Fitting a nanobody to the strand edge of a UPF0235 protein

An exposed strand poses a mixed chemical problem: its backbone offers hydrogen bonds, its nonpolar side chains offer surface to bury, and nearby lysines bring positive charge. The site on UPF0235 protein AUK55_01525, from Thermodesulfobacteriota, combined all of these, and the binder was a nanobody of 125 residues. All structures and effects described here are computed predictions, plausible but never checked by experiment.

Target sequence: MSGWPCLRATEAGVLLELAIQPRAGGNGIVGLHDGVLKVRLTAPPVEGAANKACIQLLAKTFGVPKSRITLLKGAKARRKTVFLAQLARVDAERILDHLNLER

Starting nanobody: QVQLQESGGGLVQPGGSLRLSCAASGLTSSNYAVGWFRQAPGKEREFVAMIFVPADYTDYADSVKGRFTISRDNGKNTVYLQMDSLKPEDTAVYYCAAGDKPEDDLSGEEAYDSWGQGTQVTVSS

The two are predicted to dock like this:
Amino acid sequence: MSGWPCLRATEAGVLLELAIQPRAGGNGIVGLHDGVLKVRLTAPPVEGAANKACIQLLAKTFGVPKSRITLLKGAKARRKTVFLAQLARVDAERILDHLNLER
Amino acid sequence: QVQLQESGGGLVQPGGSLRLSCAASGLTSSNYAVGWFRQAPGKEREFVAMIFVPADYTDYADSVKGRFTISRDNGKNTVYLQMDSLKPEDTAVYYCAAGDKPEDDLSGEEAYDSWGQGTQVTVSS
């Protein structure tokens, strides 16, 4: 669906494209920017810390345990691809809609 | 215990093709990645390609994009690496690896906790 192009449905969950804004004042989902989900993190741009903070934020945001979240690409990059297992695209979209995010 | 067995390596001329297979057994997770890595003599082992199951998300090293294709058979734990337009620079021992650790980048070796013994690919005129 075109409402959240950062999401792609798969048979077993959803793929999410995101971009990290590091060194922010707080962790949070910012909104849709250039077709990807912009995410703020306080973590320094140190490879492991930002990735861990990102996964923790996504788990809280989408209501899924961290064990269902897999970083597929972008460990050393601000642009990341993440898989959220056992989450339907429609449910992910509903969650994002309720956050009143910028589009 | 996860066990991986590569096959399909060999000697081939530049411009030729090979298909590597990685047969996996003992996988208990429904979400896992299979990666191919390669190591040339005197060099560090490097990422080649990966496929993440069940999403069938794939990624490739820039050096092999457009020439190599990773795939899997449906319903079996066998992953293939089709290698076309081979170059002498592709000469290496190729390893398959498997893993299911969520917080790791699947292009990195750290994401994979099970490794095959490797199969030699030699591209020479």

Residues are numbered sequentially along each chain, without an antibody numbering scheme. At the start, the binder's CDR2 loop lay over the target's Leu72 and Phe83 and reached Lys73, while CDR3 ran beside the target strand from Thr70 onward. Each variant was built on the incumbent, the best design so far, and compared with it.

Mutating the binder's aspartate 105 to glutamate, in CDR3, left predicted binding about the same. Asp105 had rested against the target's Lys73 and Ala75 and hydrogen bonded to the backbone of Gly74 and Ala75. The longer glutamate kept only the bond to Ala75, suggesting that this arrangement was not essential. The starting design remained the incumbent.

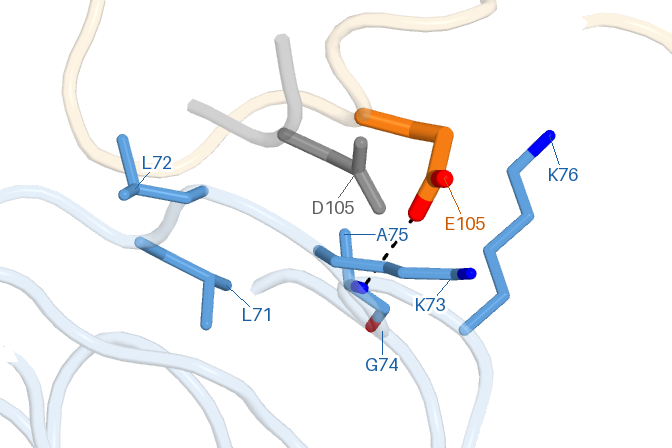
Aspartate 105 to glutamate beside target Leu71 through Lys76, with the old side chain in gray, the new in orange and target residues in blue. Dashes in these pictures mark polar contacts in a single prediction; the description keeps to bonds found in a majority of the models.

With alanine 55 to tyrosine, in CDR2, the nanobody was predicted to bind far worse. The alanine had fitted against the target's Thr10 and Phe83, whereas the variant could not be placed reliably on the target. A large ring probably had no room where a methyl group had sat, and the alanine stayed.

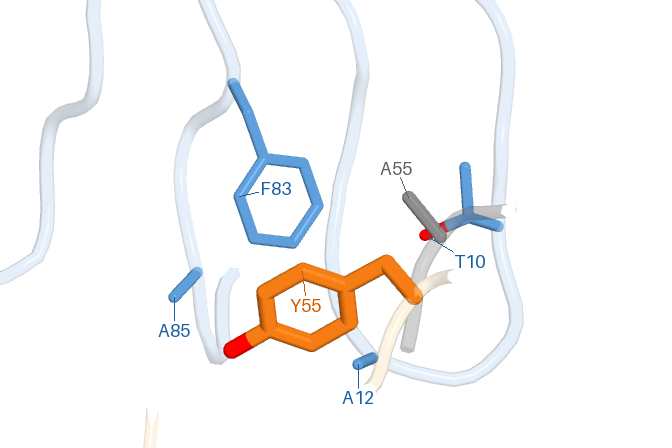
Alanine 55 to tyrosine near target Thr10, Ala12, Phe83 and Ala85.

Glutamate 103 to lysine reversed a charge in CDR3 and made little difference to predicted binding. The glutamate had leaned on the target's helical Ile55, while the lysine only grazed Leu71. The binder's Asp105 also lost its hold on target Lys73 and the adjoining backbone. Negative charge at position 103 seemed dispensable in this setting, but the incumbent was unchanged.

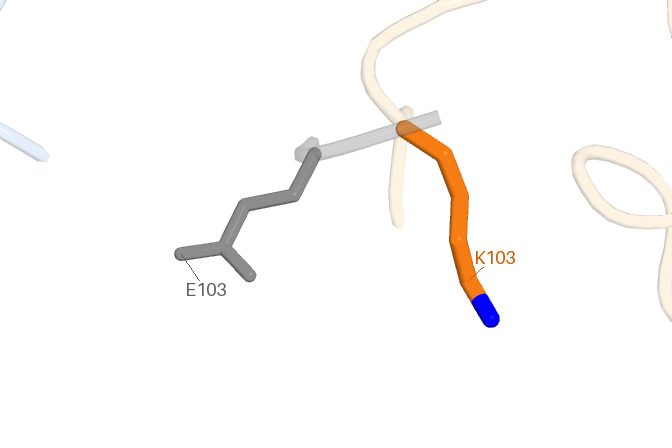
Glutamate 103 to lysine, with the old binder laid onto the new pose and no target residue near enough to draw.

A variant combining phenylalanine 52 to leucine in CDR2 with proline 102 to asparagine in CDR3 was predicted to bind about as well as the incumbent. Leu52 still covered the target's Leu72 and Phe83 but no longer reached Thr70. Asn102 kept the proline's packing on target Thr70 and its backbone bond with Leu71, and added hydrogen bonds to the backbone of Lys66 and Ile69. Gains and losses may have cancelled, or both may have been small. Neither mutation was kept.

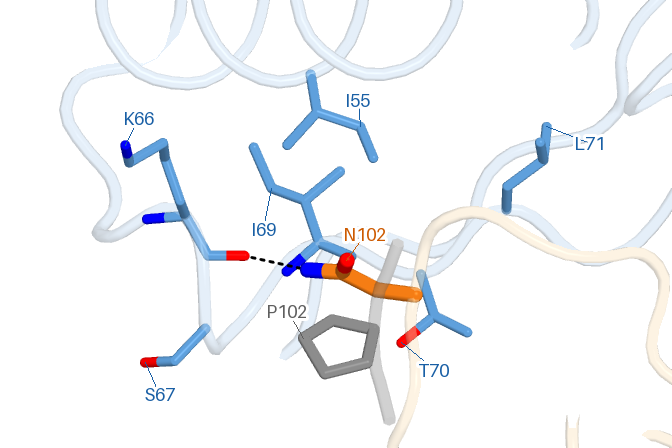
Proline 102 to asparagine among target Ile55, Lys66, Ser67, Ile69, Thr70 and Leu71.

Predicted binding hardly moved with aspartate 59 to glutamate, in CDR2. Both acids lay against the target's Lys73 and formed a salt bridge with it, the flexible lysine presumably accommodating the extra length. The binder's Asp105 again let go of the target around Lys73, at no evident cost. Asp59 was retained.

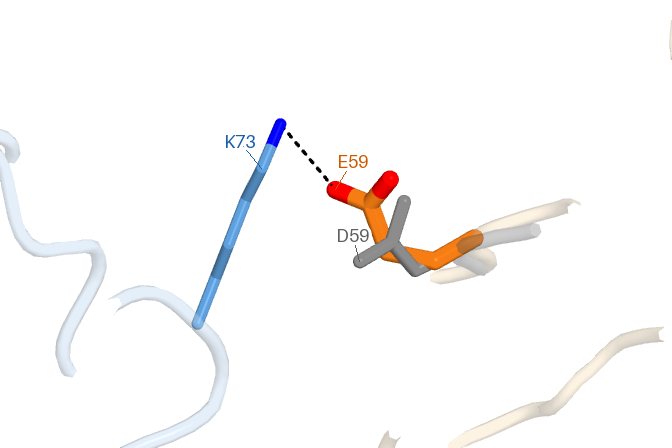
Aspartate 59 to glutamate beside target Lys73.

Together, aspartate 59 to serine and leucine 106 to alanine were predicted to weaken binding. The short, neutral serine gave up the salt bridge to target Lys73 and found no lasting partner. In CDR3, the alanine scarcely reached target Leu72, on which the leucine had packed. Either loss could have been responsible, and the pair was discarded.

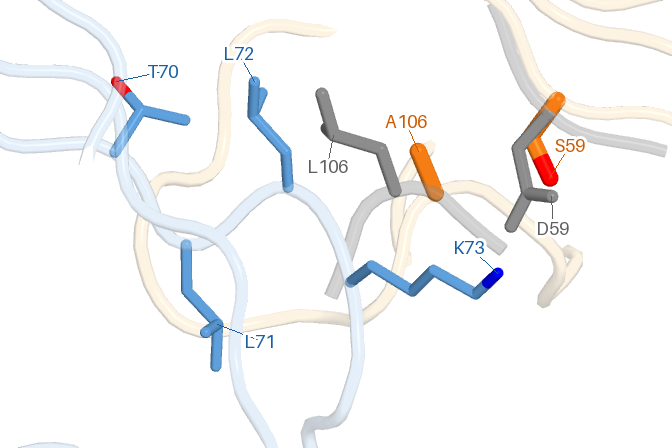
Leucine 106 to alanine and aspartate 59 to serine, with target Thr70, Leu71, Leu72 and Lys73.

Alanine 111 to threonine, in CDR3, was predicted to strengthen binding greatly. Neither residue made steady contact with the target, so the effect was presumably indirect. The binder's Glu103 now formed a backbone-to-backbone hydrogen bond with target Leu71, the backbone of Pro102 bonded to target Thr70, and Pro54 touched target Phe83. Meanwhile, the binder's Asp105 lost its packing on Lys73 and its bonds to Gly74 and Ala75. Threonine may have favored a loop shape better matched to the strand edge. This variant became the incumbent.

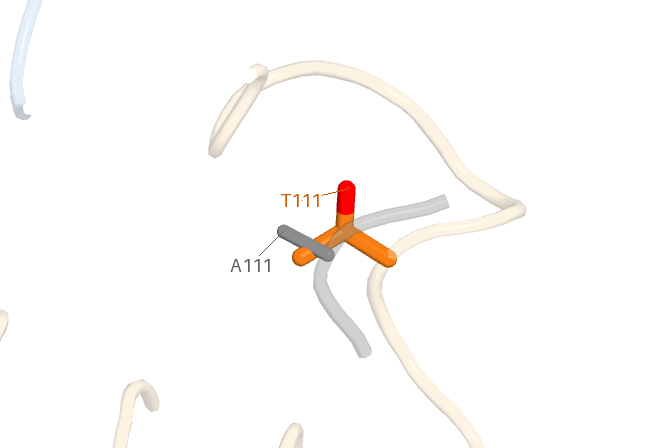
Alanine 111 to threonine, with no target residue near enough to draw.

Changing aspartate 104 to serine, also in CDR3, had no clear effect on predicted binding. Both side chains rested on the target's Leu71, a contact that apparently needed no charge. The incumbent kept its aspartate.

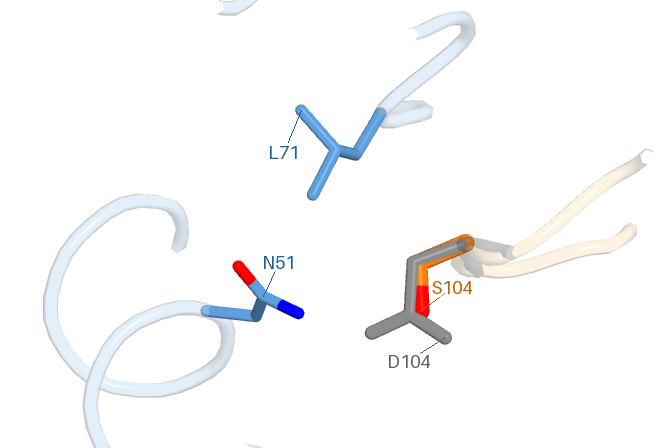
Aspartate 104 to serine near target Asn51 and Leu71.

The variant carrying aspartate 100 to glutamate was predicted to bind better. This CDR3 position had no steady target partner before or after. Elsewhere, the binder's Pro54 lost its packing on target Ala12, as did Leu106 on target Leu72, so the contacts did not explain the gain. Glu100 joined Thr111 in the new incumbent.

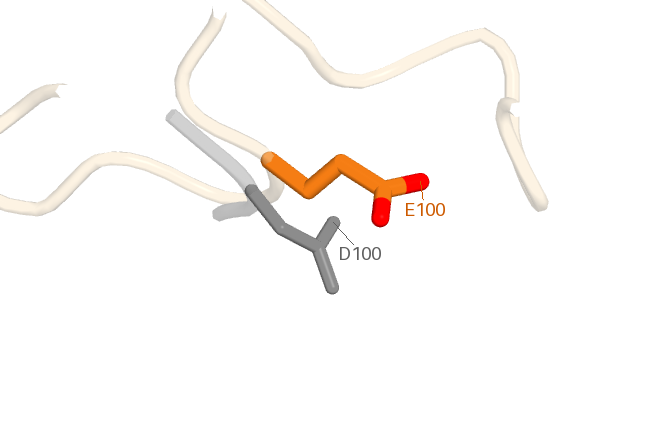
Aspartate 100 to glutamate, with no target residue within drawing range.

Two CDR2 mutations, phenylalanine 52 to tyrosine and proline 54 to leucine, were jointly predicted to strengthen binding. Tyrosine preserved the ring's packing on the target's Thr70, Leu72 and Phe83 and added a hydrogen bond to Thr70, a natural partner for its hydroxyl. Leucine spanned target Ala12 and Phe83, where proline had reached only Phe83. The binder's Glu103 also settled against target Ile55. The credit could not be divided between the mutations, and both were carried forward.

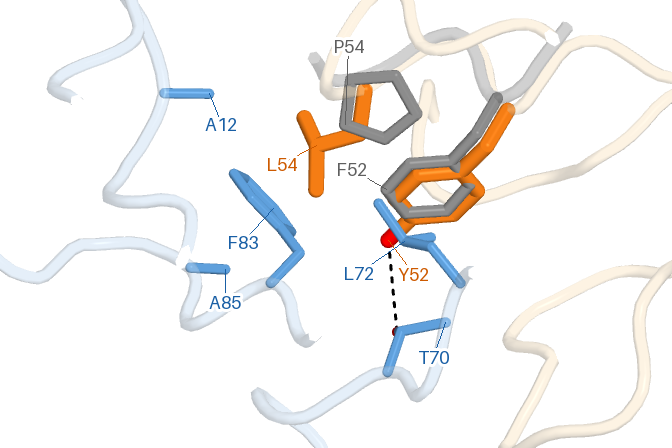
Phenylalanine 52 to tyrosine and proline 54 to leucine, with target Ala12, Thr70, Leu72, Phe83 and Ala85.

When tyrosine 52 to isoleucine was paired with leucine 54 to isoleucine, the design was predicted to bind much worse. No dependable pose emerged to replace the incumbent's contacts with target Ala12, Thr70, Leu72 and Phe83. Isoleucine is nonpolar, but it branches next to the backbone and may have fitted poorly at either position. The incumbent stood.

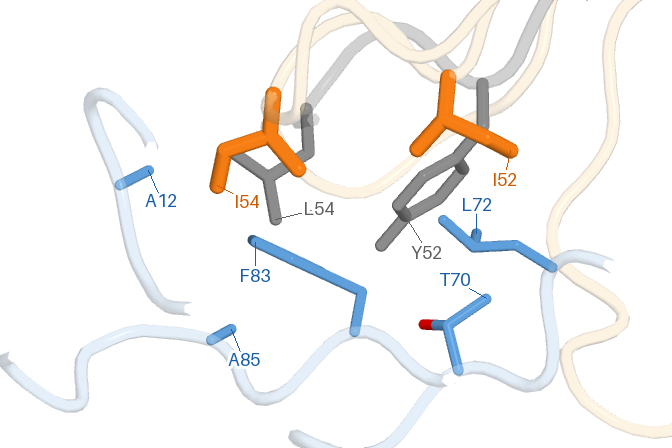
Tyrosine 52 and leucine 54, each mutated to isoleucine, near target Ala12, Thr70, Leu72, Phe83 and Ala85.

Leucine 54 to valine, on its own, was predicted to weaken binding sharply. The shorter side chain only brushed the target's Ala12 and Phe83. CDR3 loosened too: Glu103 lost its packing on target Ile55 and its backbone bond with Leu71, and Asp104 left Leu71. Leucine's reach and shape probably helped seat the whole binder, and it was retained.

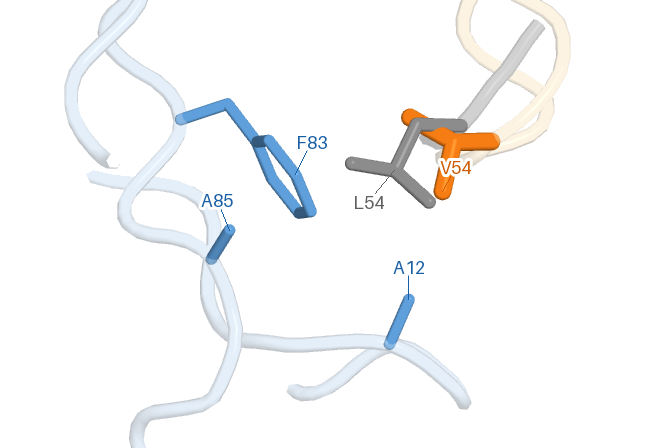
Leucine 54 to valine near target Ala12, Phe83 and Ala85.

With aspartate 59 to asparagine, predicted binding was far weaker. The amide, almost the same size as the acid, still lay against the target's Lys73 but could not form a salt bridge. The binder's Glu103 and Asp104 again lost their contacts with target Ile55 and Leu71. Given the earlier tolerance of glutamate and the setback in the serine-containing variant, negative charge seemed to be what mattered here. Asp59 stayed.

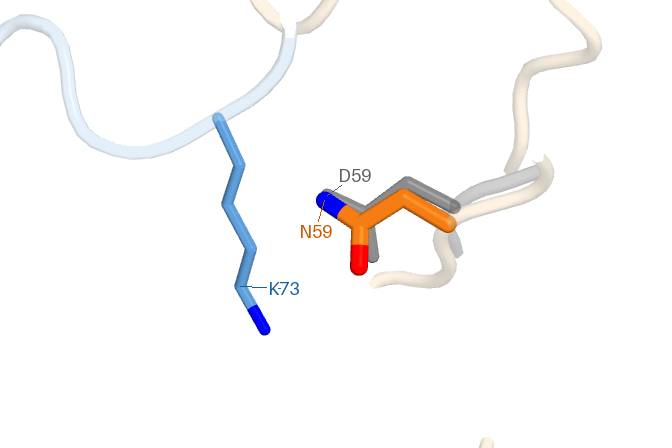
Aspartate 59 to asparagine beside target Lys73.

Combining tyrosine 52 to phenylalanine with proline 102 to glycine gave a design predicted to bind much worse. Phenylalanine kept the ring's packing but lost the hydrogen bond to target Thr70. Glycine lost the proline's backbone bond to that same threonine and made only glancing contact with target Leu71. The binder's Glu103 and Asp104 came away from the target, although Asp105 regained contacts with Lys73 and the Ala75 backbone. The missing hydroxyl, a floppier CDR3 or both could have been responsible. Neither mutation was adopted.

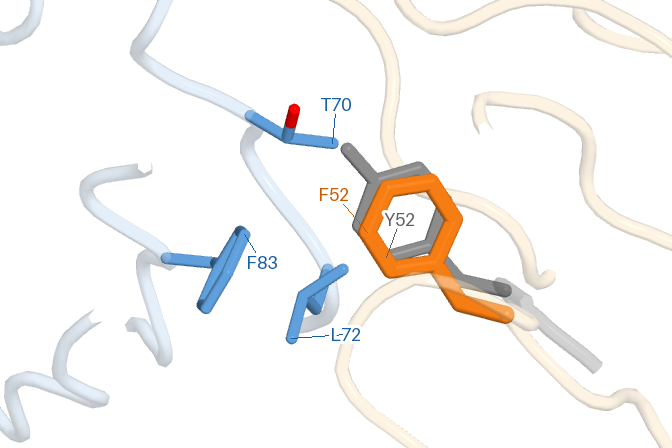
Tyrosine 52 to phenylalanine against target Thr70, Leu72 and Phe83.

Alanine 55 to asparagine, made alongside leucine 106 to alanine, was predicted to weaken binding severely. Ala55 had packed on the target's Phe83 and Leu106 had lightly touched Thr70 through Leu72, but the variant had no trustworthy pose. Crowding at position 55 would agree with the tyrosine result, although the trimmed leucine may have contributed. The incumbent was kept.

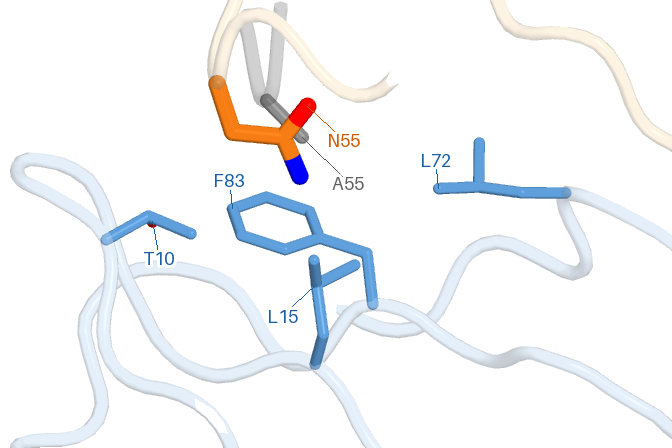
Alanine 55 to asparagine near target Thr10, Leu15, Leu72 and Phe83.

Leucine 106 to phenylalanine produced a variant predicted to bind worse. The ring packed on the target's Leu72, which leucine had only skimmed. The binder's Lys101 gained hydrogen bonds to the backbone of target Lys66 and Ile69, and Asp105 touched target Lys73. However, Glu103 and Asp104 lost their contacts with target Ile55 and Leu71, including the backbone bond. The bulkier residue probably shifted CDR3 out of a better arrangement, and Leu106 remained.

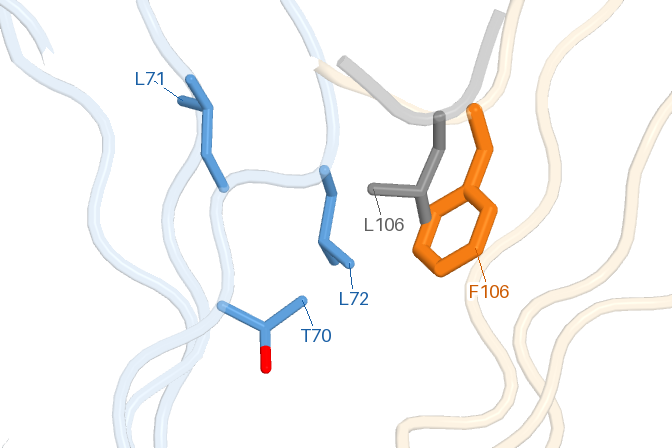
Leucine 106 to phenylalanine beside target Thr70, Leu71 and Leu72.

The best design overall carried phenylalanine 52 to tyrosine, proline 54 to leucine, aspartate 100 to glutamate and alanine 111 to threonine. It had a confidently modelled interface and was predicted to bind far better than the starting nanobody.

Final nanobody: QVQLQESGGGLVQPGGSLRLSCAASGLTSSNYAVGWFRQAPGKEREFVAMIYVLADYTDYADSVKGRFTISRDNGKNTVYLQMDSLKPEDTAVYYCAAGEKPEDDLSGEETYDSWGQGTQVTVSS

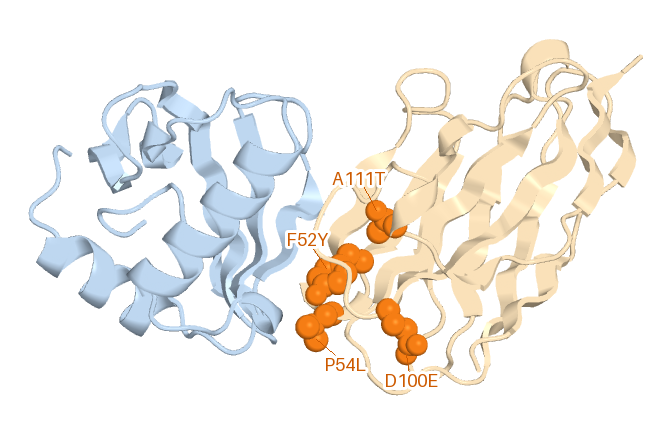
The whole final complex, with the target in pale blue, the binder in pale orange and side chains that differ from the start as orange spheres.

For this target, the predictions favored a closely fitted CDR2: tyrosine at binder position 52, covering target Leu72 and Phe83 and bonding to Thr70; leucine at 54, spanning Ala12 and Phe83; a small alanine at 55; and an acid at 59 to pair with Lys73. The binder's Tyr57 packed on target Leu72 and Thr81 but was never varied. In CDR3, they favored a loop holding its backbone against the target strand, with Pro102 bonded to Thr70 and Glu103 to Leu71, along with leucine at 106 and, away from the contact surface, glutamate at 100 and threonine at 111. Binder positions 103, 104 and 105 each tolerated the substitution tried. The predictions argued against enlarging position 55, putting valine at 54, neutralizing 59, or adding bulk at 106 that drew CDR3 away from the target's Leu71.